Nanobody mutations against the glycine cleavage system H protein

The starting design is a 113-residue nanobody that meets the glycine cleavage system H protein of Rhodospirillum rubrum with all three CDR loops and part of its framework. Structures and outcomes here are computed rather than measured, so every effect on binding is a prediction. Numbering is sequential along each chain.

Target: MSKLYFTEDHEWVSVDDDGIGTIGITDYAQKQLGDVVFVELPEIGREIERGGDAAVVESVKAASEVYSPVSGEVVEANDSLPEAPGQVNTDALGDGWFFKVRLSEPAELDELMDQEAYDAFVGELD

Starting design: DVQLVESGGGLVQPGGSLRLSCAASESIVSRYSMAWYRQGPGEQRELVAVILRNGRLRYADSVKGRFTISRDNAKNMVYLLMSNLRPEDTAVYYCNRNIYGPWGQGTQVTVSS

The two are predicted to dock like this:
Amino acid sequence: MSKLYFTEDHEWVSVDDDGIGTIGITDYAQKQLGDVVFVELPEIGREIERGGDAAVVESVKAASEVYSPVSGEVVEANDSLPEAPGQVNTDALGDGWFFKVRLSEPAELDELMDQEAYDAFVGELD
Amino acid sequence: DVQLVESGGGLVQPGGSLRLSCAASESIVSRYSMAWYRQGPGEQRELVAVILRNGRLRYADSVKGRFTISRDNAKNMVYLLMSNLRPEDTAVYYCNRNIYGPWGQGTQVTVSS
Repeated sequence: MSKLYFTEDHEWVSVDDDGIGTIGITDYAQKQLGDVVFVELPEIGREIERGGDAAVVESVKAASEVYSPVSGEVVEANDSLPEAPGQVNTDALGDGWFFKVRLSEPAELDELMDQEAYDAFVGELD
Repeated sequence: DVQLVESGGGLVQPGGSLRLSCAASESIVSRYSMAWYRQGPGEQRELVAVILRNGRLRYADSVKGRFTISRDNAKNMVYLLMSNLRPEDTAVYYCNRNIYGPWGQGTQVTVSS
């Protein structure tokens, strides 16, 4: 089973055994944004750095960038999201994924929160 | 640790103008989308204006044609130029790069005769 890691900007990444990370926003983030109406995804083949802007998500209440939790090359983008952005709301950790990255620096995962740490982090937010 | 400090609010008559400022403690204004939000008495915080990283702008319908968001990357500042102000624009105004918080103290705008 792939491990799940989180950022303070409410992105998640799940890394498989081949070093491919699937990235999206957390259930907390989609709840705070409300109904998502627009998603812009990164181009396949882009090199991104940890913390760099990768995607855009817009709702009726906000607009925000989605930053990459990890460095690497974009190998896939969820082309269903621009056509059906509400998938982010209904299945944030599943079909609502945004893009996939081939990790160039796997050690960066050590700087991210695991599920327990993320749950504690969210629990302290006002 | 990035801090965002809002300023420029005050008491103004209907039809007047104000320019709000948002000072960032780090060089984030050119690298991130920035937005202004406001919260009126007893109301939920609402989006007012957005300037995306690529320069694209978005405004709430209630402020279109009256408010202008801009930024100055050299000074690490975001602005909200408010014109033709109405009593319903009365609120505490906040800037942020996302909706999640944390939120600063904001700057109070009061439109009253």

The binder brings arginines to an acidic surface: Arg53 pairs with the target's Asp53, Arg56 and Arg58 with its Glu58, and Arg97 with its Asp9. In CDR1, Tyr32 rests on target Tyr67 and Ser33 hydrogen-bonds to target Glu65. Binder Leu47, Val50 and Ile99 cover the target stretch from Lys61 to Ala63, while binder Tyr100 lies against target His10, Ala29 and Gln32. Each variant is made from the best design so far, the incumbent, and compared with it.

The first variant, R53S with R56K, is computed to be unfavorable. These CDR2 arginines form salt bridges to target Asp53 and Glu58. Serine drops the charge and lysine loses the broad guanidinium group, which may explain why the model finds no dependable binding mode.

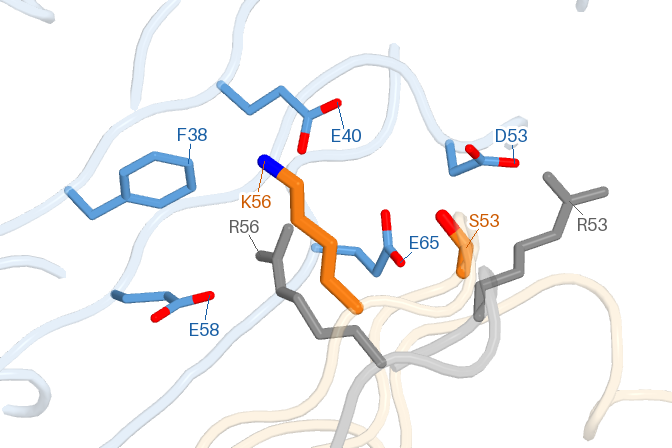
R53S and R56K near target Asp53 and Glu58, with old side chains gray, new ones orange and target residues blue. Dashes in these pictures mark polar contacts in a single prediction; the discussion ignores those that don't recur across predictions.

Combining R58Y, I99S and Y100R is expected to reduce affinity. Tyrosine cannot keep the salt bridge to target Glu58, and two CDR3 residues that pack around target Gln32 become small and polar or charged. The complex becomes uncertain, and any of the three could be responsible.

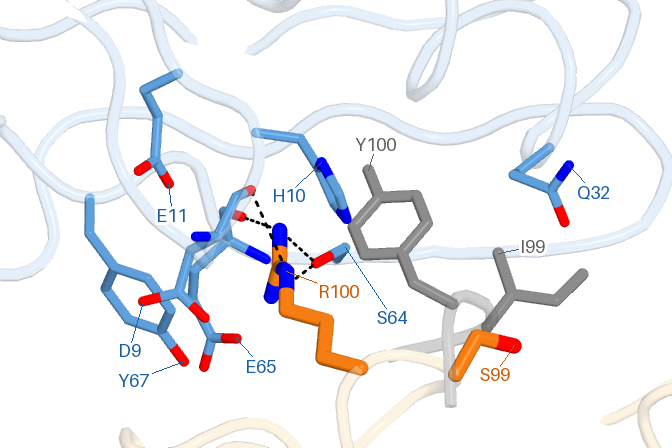
Y100R and I99S beside target His10, Gln32 and Ser64.

L52S, Y100F and G101E together are expected to enhance affinity greatly. Binder Phe100 keeps tyrosine's contacts with target His10, Ala29 and Gln32, suggesting the hydroxyl is dispensable. Where glycine made no stable contact, Glu101 packs against and hydrogen-bonds to target Tyr67, despite the like charge of nearby target Asp9. In CDR2, Leu52 grazed target Ala63, whereas Ser52 grazes target Glu40.

The binder also shifts. Its Tyr32 gains packing on target Asp53 and Glu65, and its Ser33 on target Val56. Binder Ser33 loses its hydrogen bond to Glu65, Arg97 its bridge to Asp9, and Ile99 its contact with Gln32. No single mutation can be credited, and all three enter the incumbent.

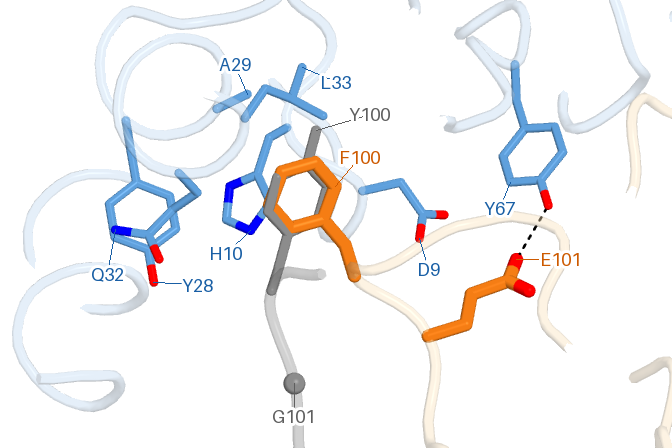
Y100F and G101E among target Asp9, His10, Ala29, Gln32 and Tyr67.

The set Y32H, R58K and I99D is computed to be strongly unfavorable, and the binder cannot be placed reliably. Its Ile99 now sits against target Leu33 and Ala62, a nonpolar spot probably ill suited to a carboxylate. Histidine also shrinks the ring resting on target Tyr67, and lysine may not reproduce Arg58's hold on target Glu58 and the Ser59 backbone.

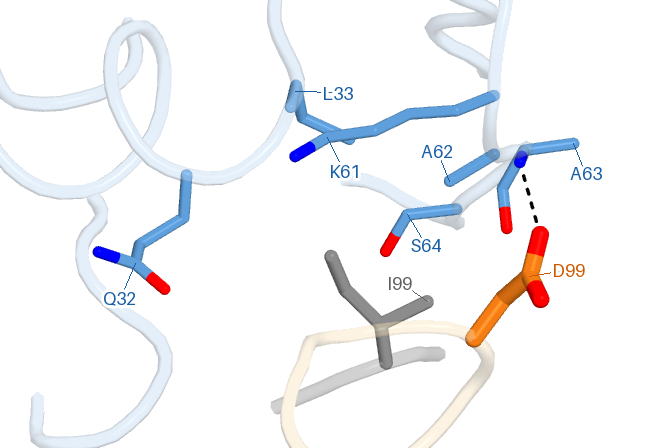
I99D beside target Leu33, Ala62 and Ser64.

A large drop in affinity is expected from S52K, R56K and E101D. Although the charges at binder positions 56 and 101 are preserved, no clear pose emerges. Shape may matter: Arg56 lies on target Phe38 while pairing with Glu58, and aspartate may fall short of target Tyr67. Lys52 also adds bulk near target Glu40.

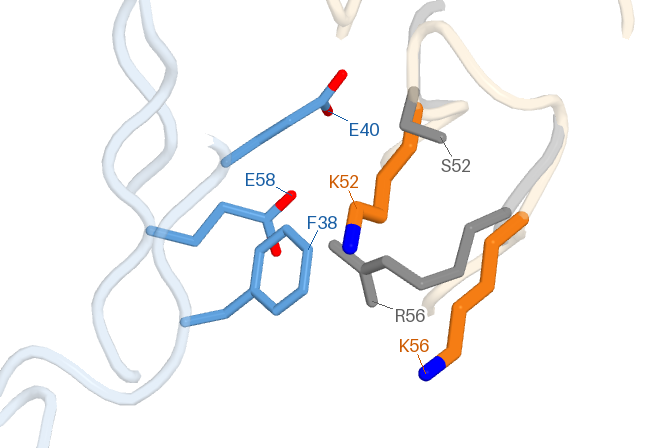
S52K and R56K overlaid on the earlier pose, near target Phe38, Glu40 and Glu58.

R97S with I99N is computed to be very unfavorable. Binder Arg97 pairs backbone to backbone with target Glu65 and hydrogen-bonds to Tyr67, while Ile99 packs on target Leu33 and Ala62. Serine shortens one side chain and asparagine makes the other polar, plausibly loosening CDR3, and the placement becomes unreliable.

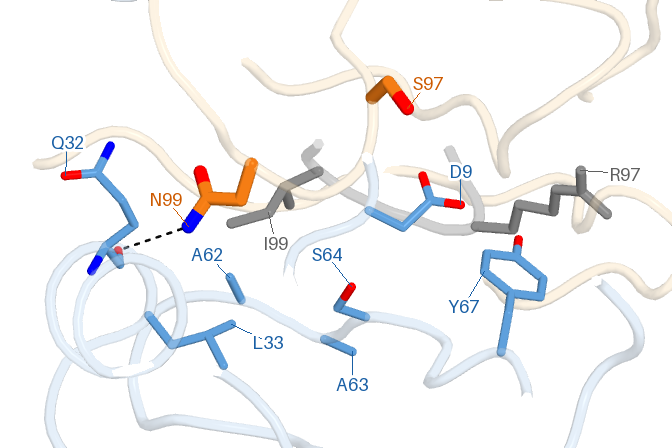
I99N and R97S near target Leu33, Ala62 and Tyr67.

Pairing R58Y with N98R is expected to reduce affinity sharply, leaving the pose unresolved. The binder gives up its Arg58 salt bridge to target Glu58. Its Asn98, which hydrogen-bonds to the target's Glu65 backbone and packs on Tyr67, becomes a much longer residue that may not fit.

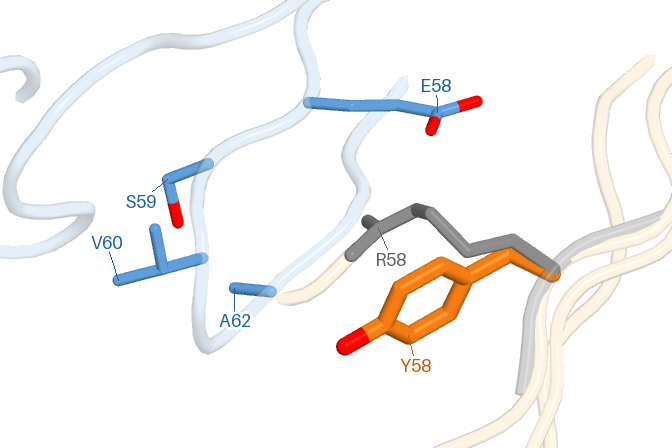
R58Y overlaid on the earlier pose, beside target Glu58 and Ser59.

The variant with R97Q and F100W is computed to be unfavorable. Gln97 keeps arginine's hydrogen bonds to target Glu65 and Tyr67. Trp100 keeps phenylalanine's packing, extends it to target Asp9 and Leu33, and bonds to the Asp9 backbone. However, binder Ile99 loses target Leu33 and Glu101 loses its hydrogen bond to Tyr67. The larger ring may displace its neighbors, though the lost positive charge could also matter.

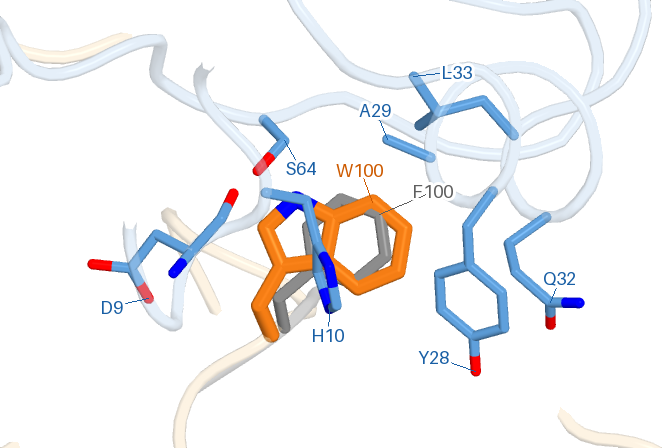
F100W among target Asp9, His10, Ala29, Gln32 and Leu33.

R53G and N54S are together expected to enhance affinity. In the incumbent, binder Arg53 bridges to target Glu40 and Glu65 but lies near the like-charged Arg46, and binder Asn54 has no lasting contact. Now both positions hydrogen-bond to Glu40 through their backbones, joined by the Ser54 hydroxyl, so the loop appears to cradle that carboxylate. Binder Ser33 regains its bond to target Glu65 and Arg97 pairs with target Asp53, while binder Tyr32 loses packing on both. The two mutations are carried forward.

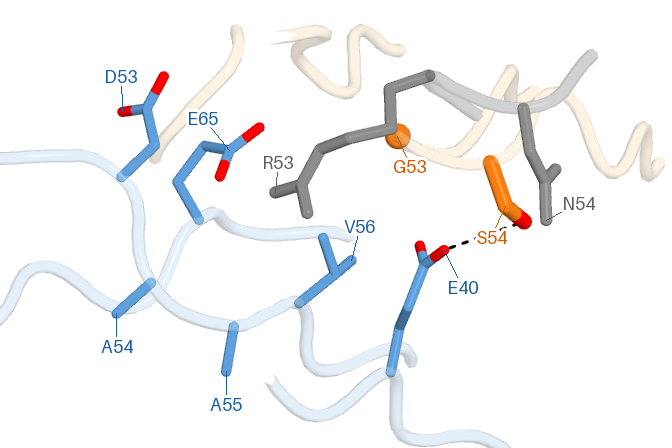
R53G and N54S near target Glu40, Asp53 and Glu65.

R56F with F100H is computed to be highly unfavorable and yields no trustworthy pose. Phenylalanine at binder position 56 could still lie on target Phe38 but cannot pair with Glu58. At position 100, histidine offers a smaller, more polar ring to target His10, Ala29 and Gln32.

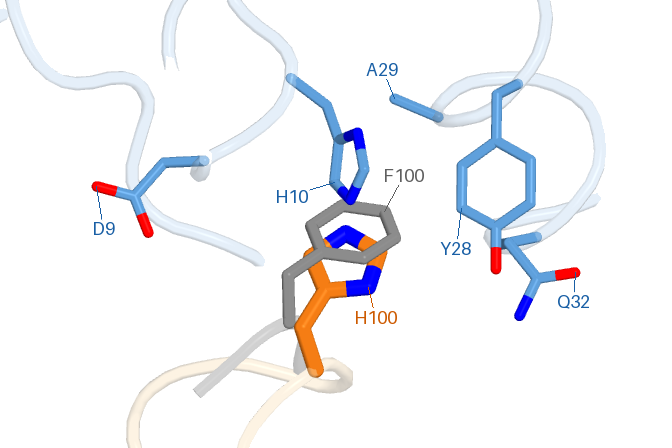
F100H beside target His10, Ala29 and Gln32.

The combination R31Y, S33N and G53R is computed to be favorable. Binder position 31 makes no persistent contact before or after. Asn33 keeps serine's packing on target Val56 and backbone bond to Glu65, trading the side-chain hydrogen bond for packing on Glu65. The restored Arg53 retains the backbone bond to target Glu40, though it again approaches target Arg46. Binder Arg97 gains a salt bridge to Glu65 and loses packing on Tyr67. That bridge may help, but the contacts do not single out a cause. This variant becomes the incumbent.

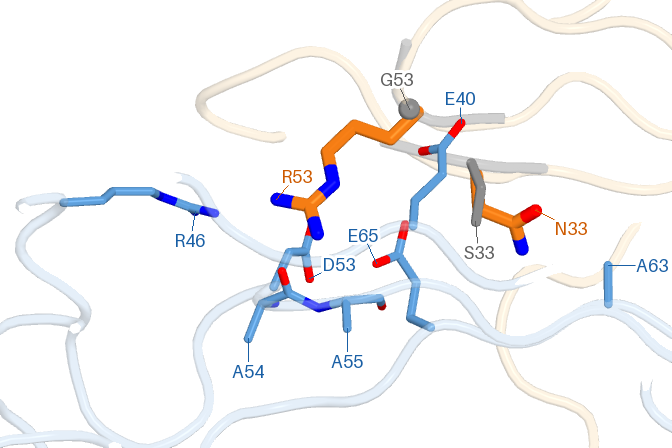
S33N and G53R near target Glu40, Arg46 and Glu65.

S54N with N98Q is expected to reduce affinity substantially. The binder loses the hydroxyl that engages target Glu40, and the amide that reaches the target's Glu65 backbone is lengthened by one carbon. The model no longer settles on a pose, suggesting that at least one site needs precise geometry.

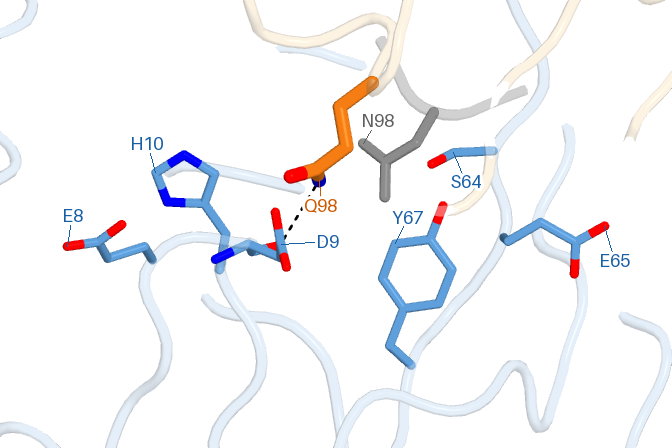
N98Q near target Ser64, Glu65 and Tyr67.

Y32R, N98F and I99V together are computed to be strongly unfavorable, with no credible placement. Binder Tyr32 only brushes target Asp53 and Glu65, so CDR3 seems the likelier cause. Phenylalanine lacks Asn98's hydrogen-bonding amide, and valine offers less surface to target Leu33 and Ala62.

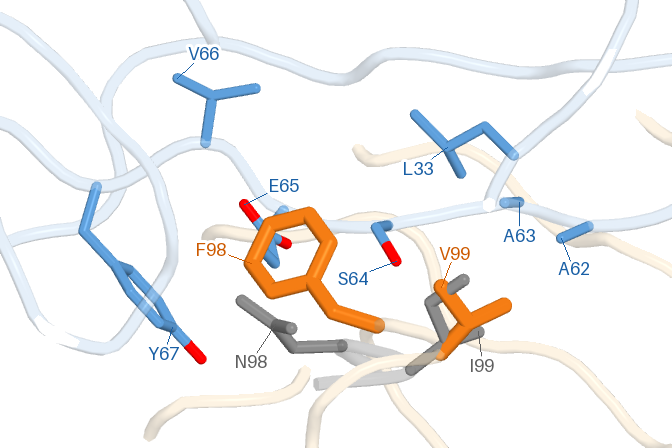
I99V and N98F overlaid on the earlier pose, near target Leu33, Ala62, Glu65 and Tyr67.

Affinity is expected to fall steeply with S54T and N98W, and the pose is again uncertain. Threonine keeps a hydroxyl for target Glu40 but adds a branch, while tryptophan puts a bulky ring where asparagine met the target's Glu65 backbone.

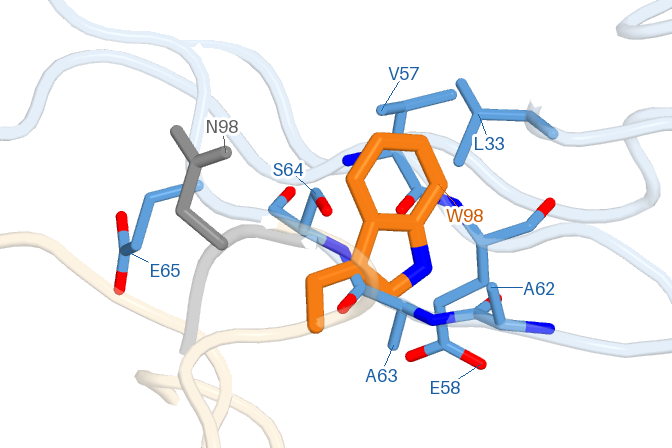
N98W overlaid on the earlier pose, near target Ala63, Ser64 and Glu65.

The pair S52L and N98G is computed to be very unfavorable and gives no dependable complex. Binder Ser52 by now hydrogen-bonds to target Glu40, which a leucine side chain cannot do. Glycine removes Asn98's side-chain contacts with target Glu65 and Tyr67, so excess bulk is unlikely to be the whole story at that position.

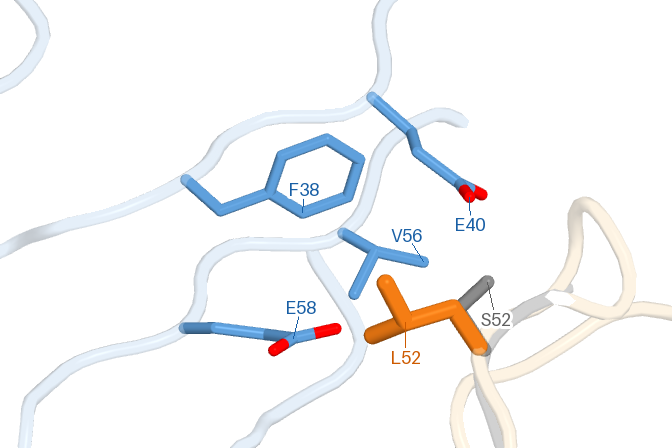
S52L overlaid on the earlier pose, near target Phe38, Glu40 and Val56.

N33D with E101D is expected to reduce affinity greatly, leaving the binding mode undefined. Binder Asn33 packs on target Val56 and Glu65, so aspartate probably sets like charges together. Shortening Glu101 may again cost its hold on target Tyr67.

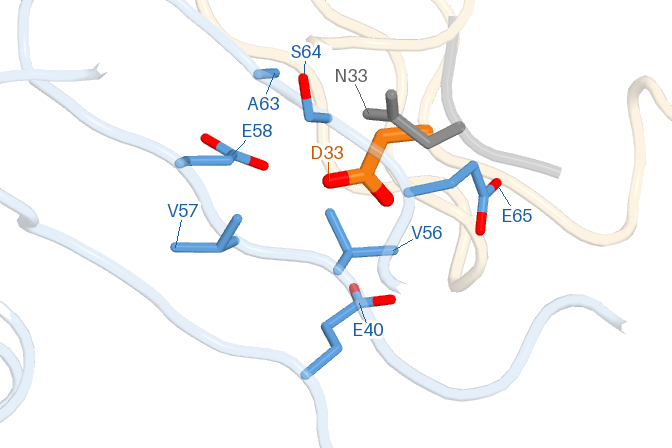
N33D overlaid on the earlier pose, beside target Val56 and Glu65.

S54N, N98Y and E101F together are computed to be highly unfavorable. They replace the binder side chains that hydrogen-bond to target Glu40, the Glu65 backbone and Tyr67, respectively. The new rings apparently do not compensate, and no reliable pose is found.

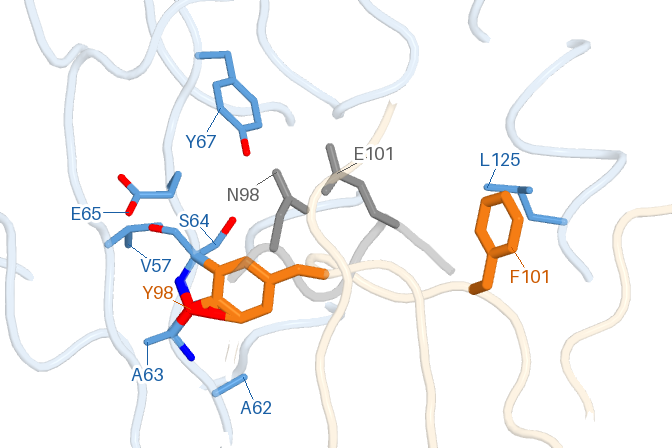
N98Y and E101F near target Ser64, Glu65 and Tyr67.

The best design overall carries R31Y, S33N, L52S, N54S, Y100F and G101E, with position 53 back at arginine. Its interface is modeled with confidence, and it is expected to bind much more strongly than the start.

Final design: DVQLVESGGGLVQPGGSLRLSCAASESIVSYYNMAWYRQGPGEQRELVAVISRSGRLRYADSVKGRFTISRDNAKNMVYLLMSNLRPEDTAVYYCNRNIFEPWGQGTQVTVSS

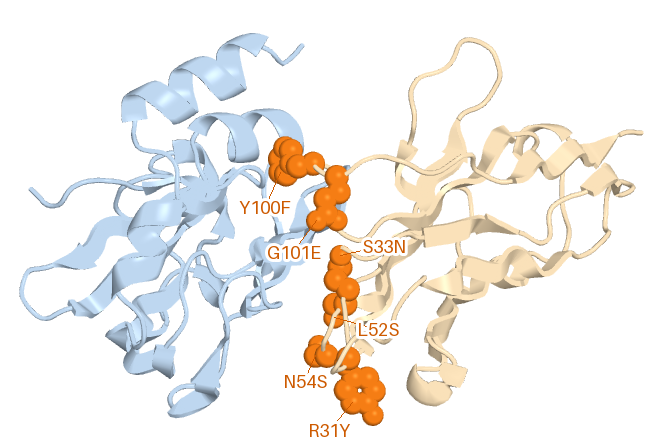
The final complex, with the target pale blue, the binder pale orange and side chains that differ from the start as orange spheres.

The predictions favor a binder that follows the target from Lys61 to Tyr67, with Tyr37, Leu47 and Val50 covering its nonpolar part. In CDR3 they favor Arg97 for target Asp53 and Glu65, a compact amide at 98 for the Glu65 backbone, and isoleucine at 99 for Leu33 and Ala62. Position 100 suits phenylalanine against target His10, Ala29 and Gln32, and position 101 a glutamate long enough to reach Tyr67. Elsewhere they favor serines at binder positions 52 and 54 around target Glu40, Arg56 on target Phe38, Arg58 on target Glu58, and a neutral residue at 33. Binder position 53 contributes through its backbone and accepts glycine or arginine.

They disfavor replacing binder Asn98, Arg56 or Arg58, making position 99 smaller or polar, putting tryptophan, histidine or arginine at 100, shortening Glu101, and placing an acid at 33. Because no mutation appears alone, each preference is an inference from combinations.